The target is a sequence annotated as angiotensin-converting enzyme 2 from Pentapetalae, possibly just one domain: MSDSSSQYIHMVQHLIEECIIFNMSQEECMNALSKHANIQPIITSTVWKELEKENKEFFEAYNKKRV

The starting design is an antibody Fv: VH: QVQLKESGPGLVAPSQSLSITCTVSGFPVSDYSVNWVRQPPGKGLEWLGMIEANGSTYYNSALKSRLSISKDNSKSQVFLKMNSLHTDDTARYYCARSKLFRITYWGQGTTLTVSS VL: DIQMTQSPASLSASVGETVTITCRASGNINNNLAWYQQKQGKSPQLLVYYTSFLADGVPSRFSGSGSGTQYSLKINSLQPEDFGSYYCQHYDGGSWTFGGGTKLEIK

The two are predicted to dock like this:
Amino acid sequence: MSDSSSQYIHMVQHLIEECIIFNMSQEECMNALSKHANIQPIITSTVWKELEKENKEFFEAYNKKRV
Amino acid sequence: QVQLKESGPGLVAPSQSLSITCTVSGFPVSDYSVNWVRQPPGKGLEWLGMIEANGSTYYNSALKSRLSISKDNSKSQVFLKMNSLHTDDTARYYCARSKLFRITYWGQGTTLTVSS
Amino acid sequence: DIQMTQSPASLSASVGETVTITCRASGNINNNLAWYQQKQGKSPQLLVYYTSFLADGVPSRFSGSGSGTQYSLKINSLQPEDFGSYYCQHYDGGSWTFGGGTKLEIK
Repeated sequence: MSDSSSQYIHMVQHLIEECIIFNMSQEECMNALSKHANIQPIITSTVWKELEKENKEFFEAYNKKRV
Repeated sequence: QVQLKESGPGLVAPSQSLSITCTVSGFPVSDYSVNWVRQPPGKGLEWLGMIEANGSTYYNSALKSRLSISKDNSKSQVFLKMNSLHTDDTARYYCARSKLFRITYWGQGTTLTVSS
Repeated sequence: DIQMTQSPASLSASVGETVTITCRASGNINNNLAWYQQKQGKSPQLLVYYTSFLADGVPSRFSGSGSGTQYSLKINSLQPEDFGSYYCQHYDGGSWTFGGGTKLEIK
């Protein structure tokens, strides 16, 4: 159970990192993962926020320059 | 303290295989990507591949048929195997931790010489 | 796969000069580019990530810029500790590529 949940979260994190390679916003990523991978937007947003919390400088830079 | 240390055979004959172990401390290999990078004497850096936190592996396409990366989360070790060595594989081999595309911690590297 | 062409391969400069190193990608890399410094006999160190953002502890005399396929690292007012080799690096989801490197030597 915990291994399955951990594997799922790592998969979601990997997919978020793929979205970041394409310069997507959090909202765009939530929509893409919902449409193409059947991931609930709340799960995507939760994992995105945890990534942001652990990597504040990167996300500040990414959000500033991505546009 | 985050540390990575490479350990390998030093000298290997052509056509043999290479095994290098990256032993890490200060972080769990289940949470970070570990990259392998080599540098031939006097030359530039060459990315070999990586293993992600979830165990997914990615390889330099030119070398993919000869490379294998694996890890043991419980031992905090990452392994590089390379088959069918030639003298061109002589290089310093690094393991290096990354997260969100940034490689911020590098081992000191270990030298491999491929010679008869 | 994206190829990175870094230039120049070597460069001689004096302390106090300003230098620029460039990398050209074979296709659009969406600002997914980093710069690394390697001093003689040492492991590489991250300088710049996401085109233009300095890694922790990197002096402000370093700056990165670029977009699309053309990227640059500029070093203002060179210091003795800046001599060494520099590498650009493209990253994406499953393929990471270093440029060929630029060796910066004291004139």

Every structure and binding effect here is computed, and none has been measured. Numbering runs sequentially along each chain, and binder residues are marked VH or VL.

The Fv sits on a mostly helical surface. VH Leu100 and Phe101, in CDR-H3, share a patch that includes the target's Ile20, Ile21, Phe58 and Phe59. CDR-H2 meets target His10 and His14, while the VL loops stretch from target Ile21 to Lys65. Each mutant is built on, and compared with, the working design, meaning the best so far.

## Mutant 1: VL Asn30

Problem: VL Asn30, in CDR-L1, makes a backbone hydrogen bond with target Asn23. What does Asn30→Tyr do to binding?

Solution: It sharply impairs predicted binding, and no reliable pose emerges. A large ring may not suit this loop position.

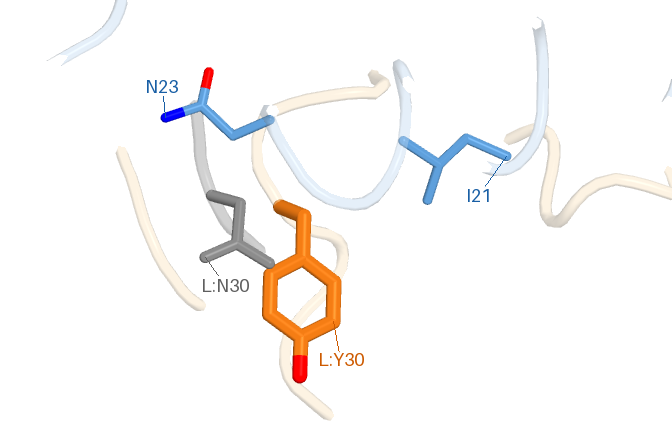
VL Asn30→Tyr near target Ile21 and Asn23, with the old side chain gray, the new one orange and the target blue. The close-ups each come from a single predicted structure, whose polar contacts are dashed; only those that persist from model to model count as bonds in the text.

## Mutant 2: VL Tyr91

Problem: VL Tyr91, in CDR-L3, rests against target Ile21. Does Tyr91→Phe make the binder stick better?

Solution: No, predicted binding is much worse, and the placement becomes uncertain. Only a hydroxyl is lost, so the packing contact does not explain the drop.

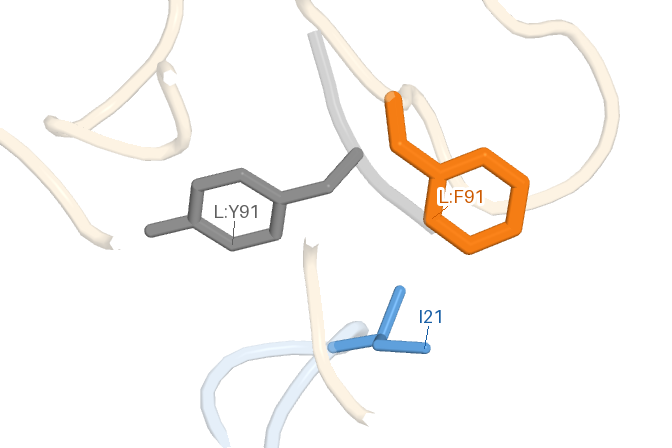
VL Tyr91→Phe with target Ile21.

## Mutant 3: VH Glu52

Problem: VH Glu52, in CDR-H2, hydrogen-bonds to target His14 but lies near the like-charged target Glu17. How does binding shift, if at all, with Glu52→Leu?

Solution: The prediction shifts far downward, with no dependable pose. Leucine removes the repulsion but cannot hydrogen-bond, which suggests the bond matters more.

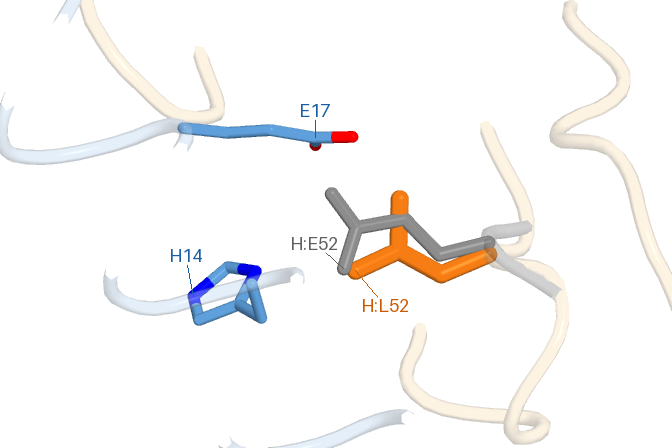
VH Glu52→Leu laid onto the earlier pose, with target His14 and Glu17.

## Mutant 4: VH Phe101

Problem: VH Phe101 nestles among target Glu17, Ile20, Ile21 and Phe58. Explain the effect of Phe101→Ala.

Solution: It greatly weakens modelled binding and leaves the docking unresolved. A methyl group is probably too small to fill this largely hydrophobic space.

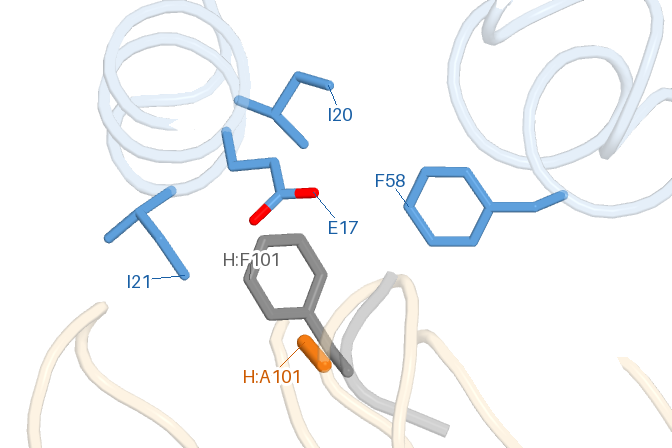
VH Phe101→Ala laid onto the earlier pose, with target Glu17, Ile20, Ile21 and Phe58.

## Mutant 5: VL Asn30

Problem: VL Asn30 has its backbone hydrogen bond with target Asn23. Does Asn30→Asp improve the grip?

Solution: No, computed binding falls steeply, without a trustworthy pose. Aspartate is about the same size, so bulk cannot explain both results here. The neutral amide itself may matter.

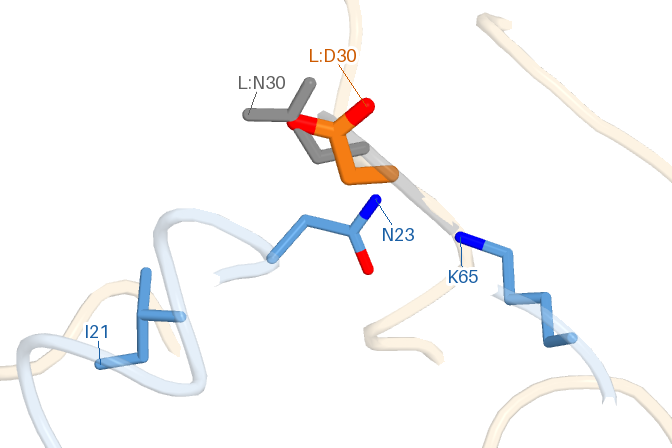
VL Asn30→Asp with target Ile21, Asn23 and Lys65.

## Mutant 6: VL Tyr49

Problem: The framework residue VL Tyr49 leans on target Phe58. Which way, if any, does Tyr49→Phe move binding?

Solution: Downward, in the prediction, and the pose is in doubt. Since the ring survives, the hydroxyl seems to contribute.

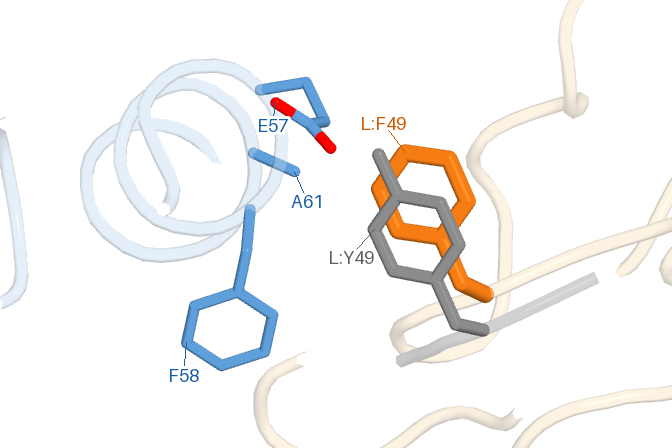
VL Tyr49→Phe with target Glu57, Phe58 and Ala61.

## Mutant 7: VH Asn54

Problem: VH Asn54, in CDR-H2, lies against target His10. What does Asn54→Ser do?

Solution: It enhances predicted binding and joins the working design. Serine touches the same histidine, so the contacts offer no clear reason, though a smaller polar group may fit more easily.

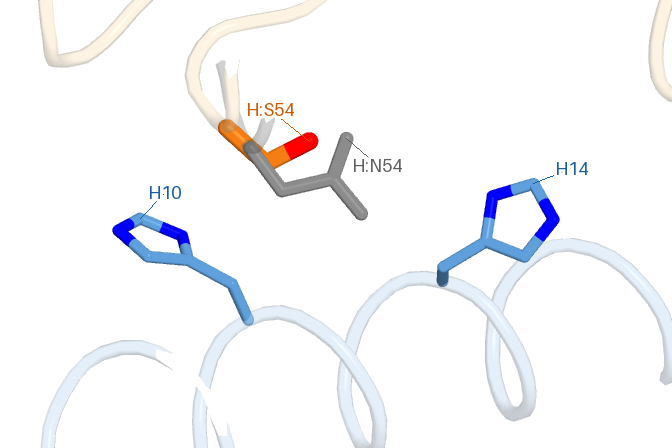
VH Asn54→Ser with target His10 and His14.

## Mutant 8: VL 30, 51 and 52

Problem: VL Asn30 bonds to target Asn23, VL Thr51 packs against target Lys65, and VL Ser52 grazes that lysine. Does VL Asn30→Asp/Thr51→Ala/Ser52→Asp bind better?

Solution: No, it is predicted to bind far worse, with no settled pose. Asp30 was damaging alone and could account for this, so the other two changes cannot be judged.

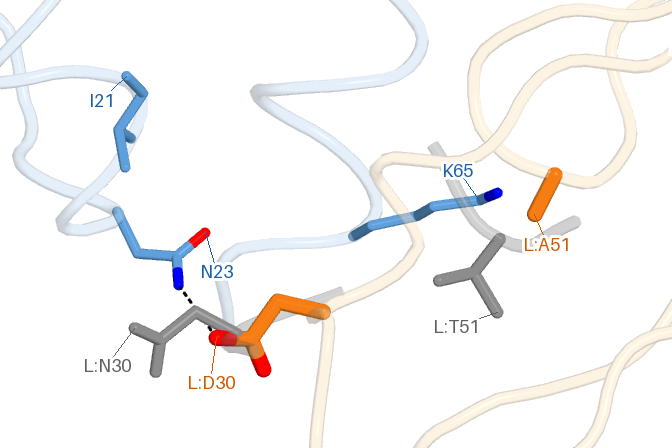
VL Asn30→Asp/Thr51→Ala with target Ile21, Asn23 and Lys65.

## Mutant 9: VL 32, 52 and 91

Problem: VL Asn32 and Tyr91 both touch target Ile21, and Asn32 also hydrogen-bonds to its backbone. VL Ser52 just reaches target Lys65. How does binding respond to VL Asn32→Met/Ser52→Gln/Tyr91→Val?

Solution: Modelled binding drops heavily, and the arrangement is uncertain. Losing both an amide and a ring beside target Ile21 is a plausible cause, but no single change can be blamed.

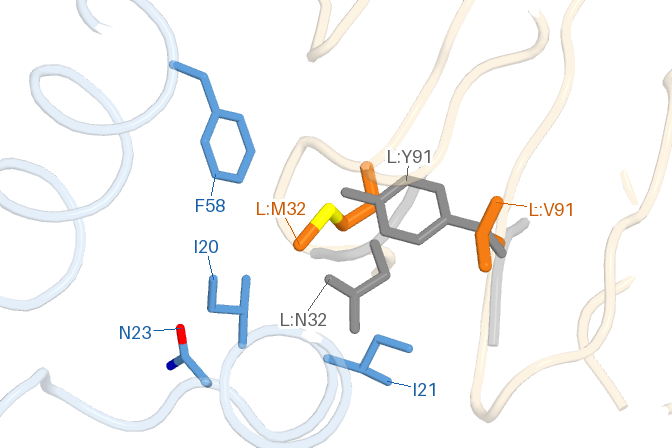
VL Asn32→Met/Tyr91→Val with target Ile20, Ile21, Asn23 and Phe58.

## Mutant 10: VL Tyr49

Problem: VL Tyr49 meets target Phe58. Explain what Tyr49→Ile does to binding.

Solution: It severely impairs predicted binding, leaving no credible pose. Phenylalanine cost less, which suggests that both the ring and the hydroxyl count.

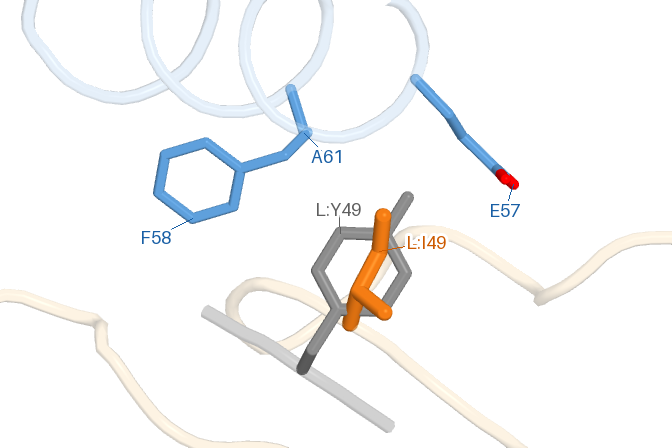
VL Tyr49→Ile with target Glu57, Phe58 and Ala61.

## Mutant 11: VL Phe53

Problem: VL Phe53, in CDR-L2, covers target Ala61, Lys64 and Lys65. Does Phe53→Ile make the binder hold more tightly?

Solution: Yes, predicted binding improves, and the change is kept. Isoleucine sits against target Glu57, Phe58 and Ala61, further back along the helix. VL Tyr50 gains target Phe58, and VH Ser30 and Ala53 take over target His10 from VH Ser54. VH Arg102 loses target Phe58, and VL Asn30 loses its bond to target Asn23. The smaller side chain may let the whole Fv settle differently.

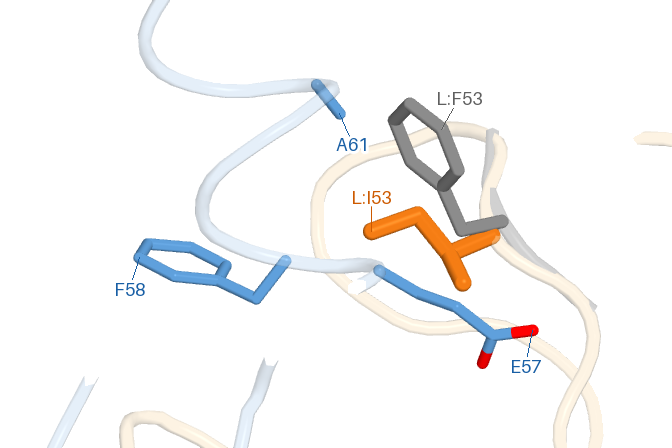
VL Phe53→Ile with target Glu57, Phe58 and Ala61, the old binder laid onto the new pose.

## Mutant 12: VH 103, VL 52 and 94

Problem: VL Ser52 now hydrogen-bonds to target Lys65, while VH Ile103 and VL Gly94 make no lasting target contact. How does binding shift with VH Ile103→Leu and VL Ser52→Asp/Gly94→Asn?

Solution: It shifts upward in the prediction, and all three enter the working design. VL Asp52 forms a salt bridge with target Lys65, and the other two still have no steady partner. VL Tyr50 also picks up that lysine, and VL Tyr91 packs against target Ile21. The charge pair is an appealing explanation, but it is not tested alone.

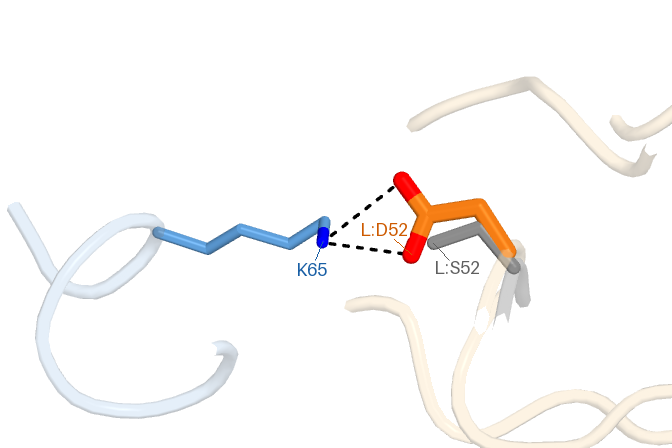
VL Ser52→Asp with target Lys65.

## Mutant 13: VH 28 and 104, VL 96

Problem: VH Pro28, VH Thr104 and VL Trp96 have no steady contact with the target. What do VH Pro28→Ser/Thr104→Asp and VL Trp96→Tyr do together?

Solution: They leave predicted binding about the same, so the working design stands. The new residues do not engage the target either, which probably explains it.

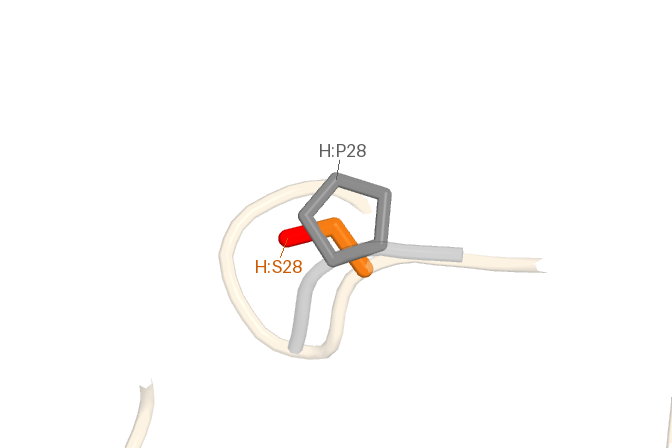
VH Pro28→Ser, with no target residue close enough to draw.

## Mutant 14: VH 28, 101, 102 and 104

Problem: VH Phe101 touches target Glu17, Ile20, Ile21 and Phe58, and VH Arg102 hydrogen-bonds to target Asn55. VH Pro28 and Thr104 lack regular partners. Does VH Pro28→Ser/Phe101→Leu/Arg102→Asp/Thr104→Asp bind better?

Solution: Yes, computed binding improves, and all four carry forward. VH Leu101 keeps every partner but Ile20, apparently supplying bulk that alanine lacked. The other three make no steady contact, and VH Leu100 lets go of target Glu17. New hydrogen bonds join VL Tyr49 to target Glu57 and the VL Gly93 backbone to target His14. Mutant 13 hints that VH positions 28 and 104 matter little, but the effects of 101 and 102 cannot be separated.

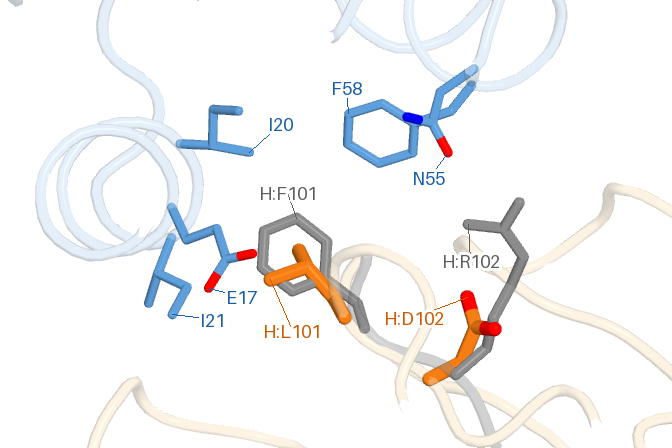
VH Phe101→Leu/Arg102→Asp with target Glu17, Ile20, Ile21, Asn55 and Phe58.

## Mutant 15: VH 54, VL 32 and 50

Problem: VL Tyr50 spans target Phe58, Ala61, Tyr62 and Lys65. VH Ser54 now only brushes target Gln7, His10 and Met11, as VL Asn32 does target Ile20, Ile21 and Phe58. Where does binding go with VH Ser54→Phe and VL Asn32→Val/Tyr50→Val?

Solution: Far downward, as predicted binding goes, and no convincing pose remains. Valine probably cannot cover what VL Tyr50 did, although either other change could contribute.

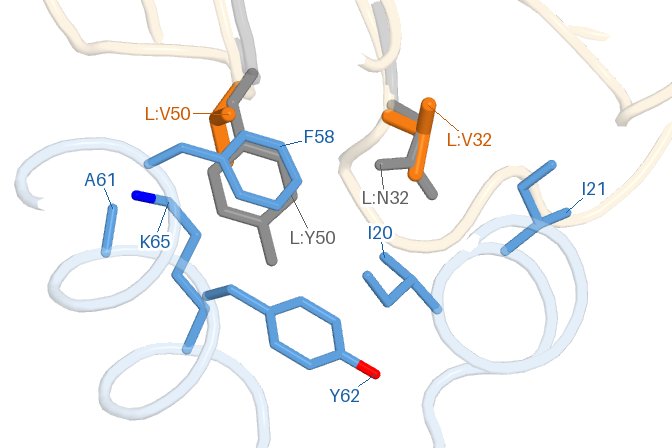
VL Asn32→Val/Tyr50→Val with target Ile20, Ile21, Phe58, Ala61, Tyr62 and Lys65.

## What the target wants

The best design is mutant 14, which has a confidently modelled interface and is predicted to bind far better than the start: VH: QVQLKESGPGLVAPSQSLSITCTVSGFSVSDYSVNWVRQPPGKGLEWLGMIEASGSTYYNSALKSRLSISKDNSKSQVFLKMNSLHTDDTARYYCARSKLLDLDYWGQGTTLTVSS VL: DIQMTQSPASLSASVGETVTITCRASGNINNNLAWYQQKQGKSPQLLVYYTDILADGVPSRFSGSGSGTQYSLKINSLQPEDFGSYYCQHYDGNSWTFGGGTKLEIK

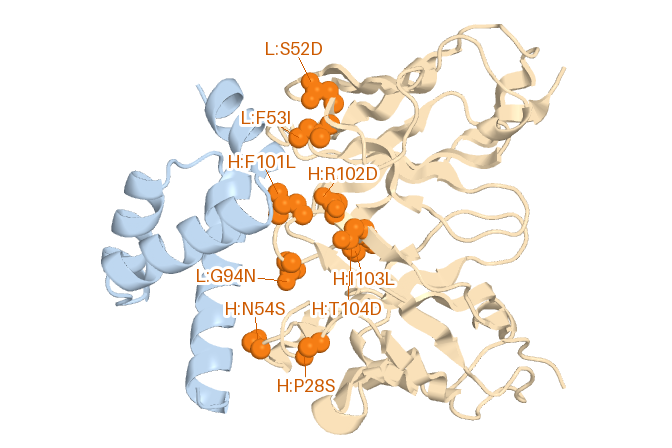
The final complex, with the target pale blue, the binder pale orange and side chains that differ from the start as orange spheres.

The predictions favor substantial hydrophobic side chains at VH 100 and 101, which between them cover target Ile21, Leu51 and Phe58. Leucine serves at both, whereas alanine at 101 does poorly.

Along the target helix from Glu57 to Lys65, they favor tyrosines at VL 49 and 50 and a compact isoleucine at VL 53. The best design also pairs VL Asp52 with target Lys65.

Elsewhere, they favor hydrogen-bonding partners for target His14, supplied by VH Glu52, VH Tyr58 and the VL Gly93 backbone, plus a small serine at VH 54. Beside target Ile21, they favor keeping VL Tyr91 and VL Asn30, which ends up bonded to that residue's backbone.

They argue against stripping the hydroxyl from VL Tyr49 or Tyr91, putting a ring or a negative charge at VL 30, and swapping VH Glu52 for a hydrophobic residue just to relieve a nearby like charge.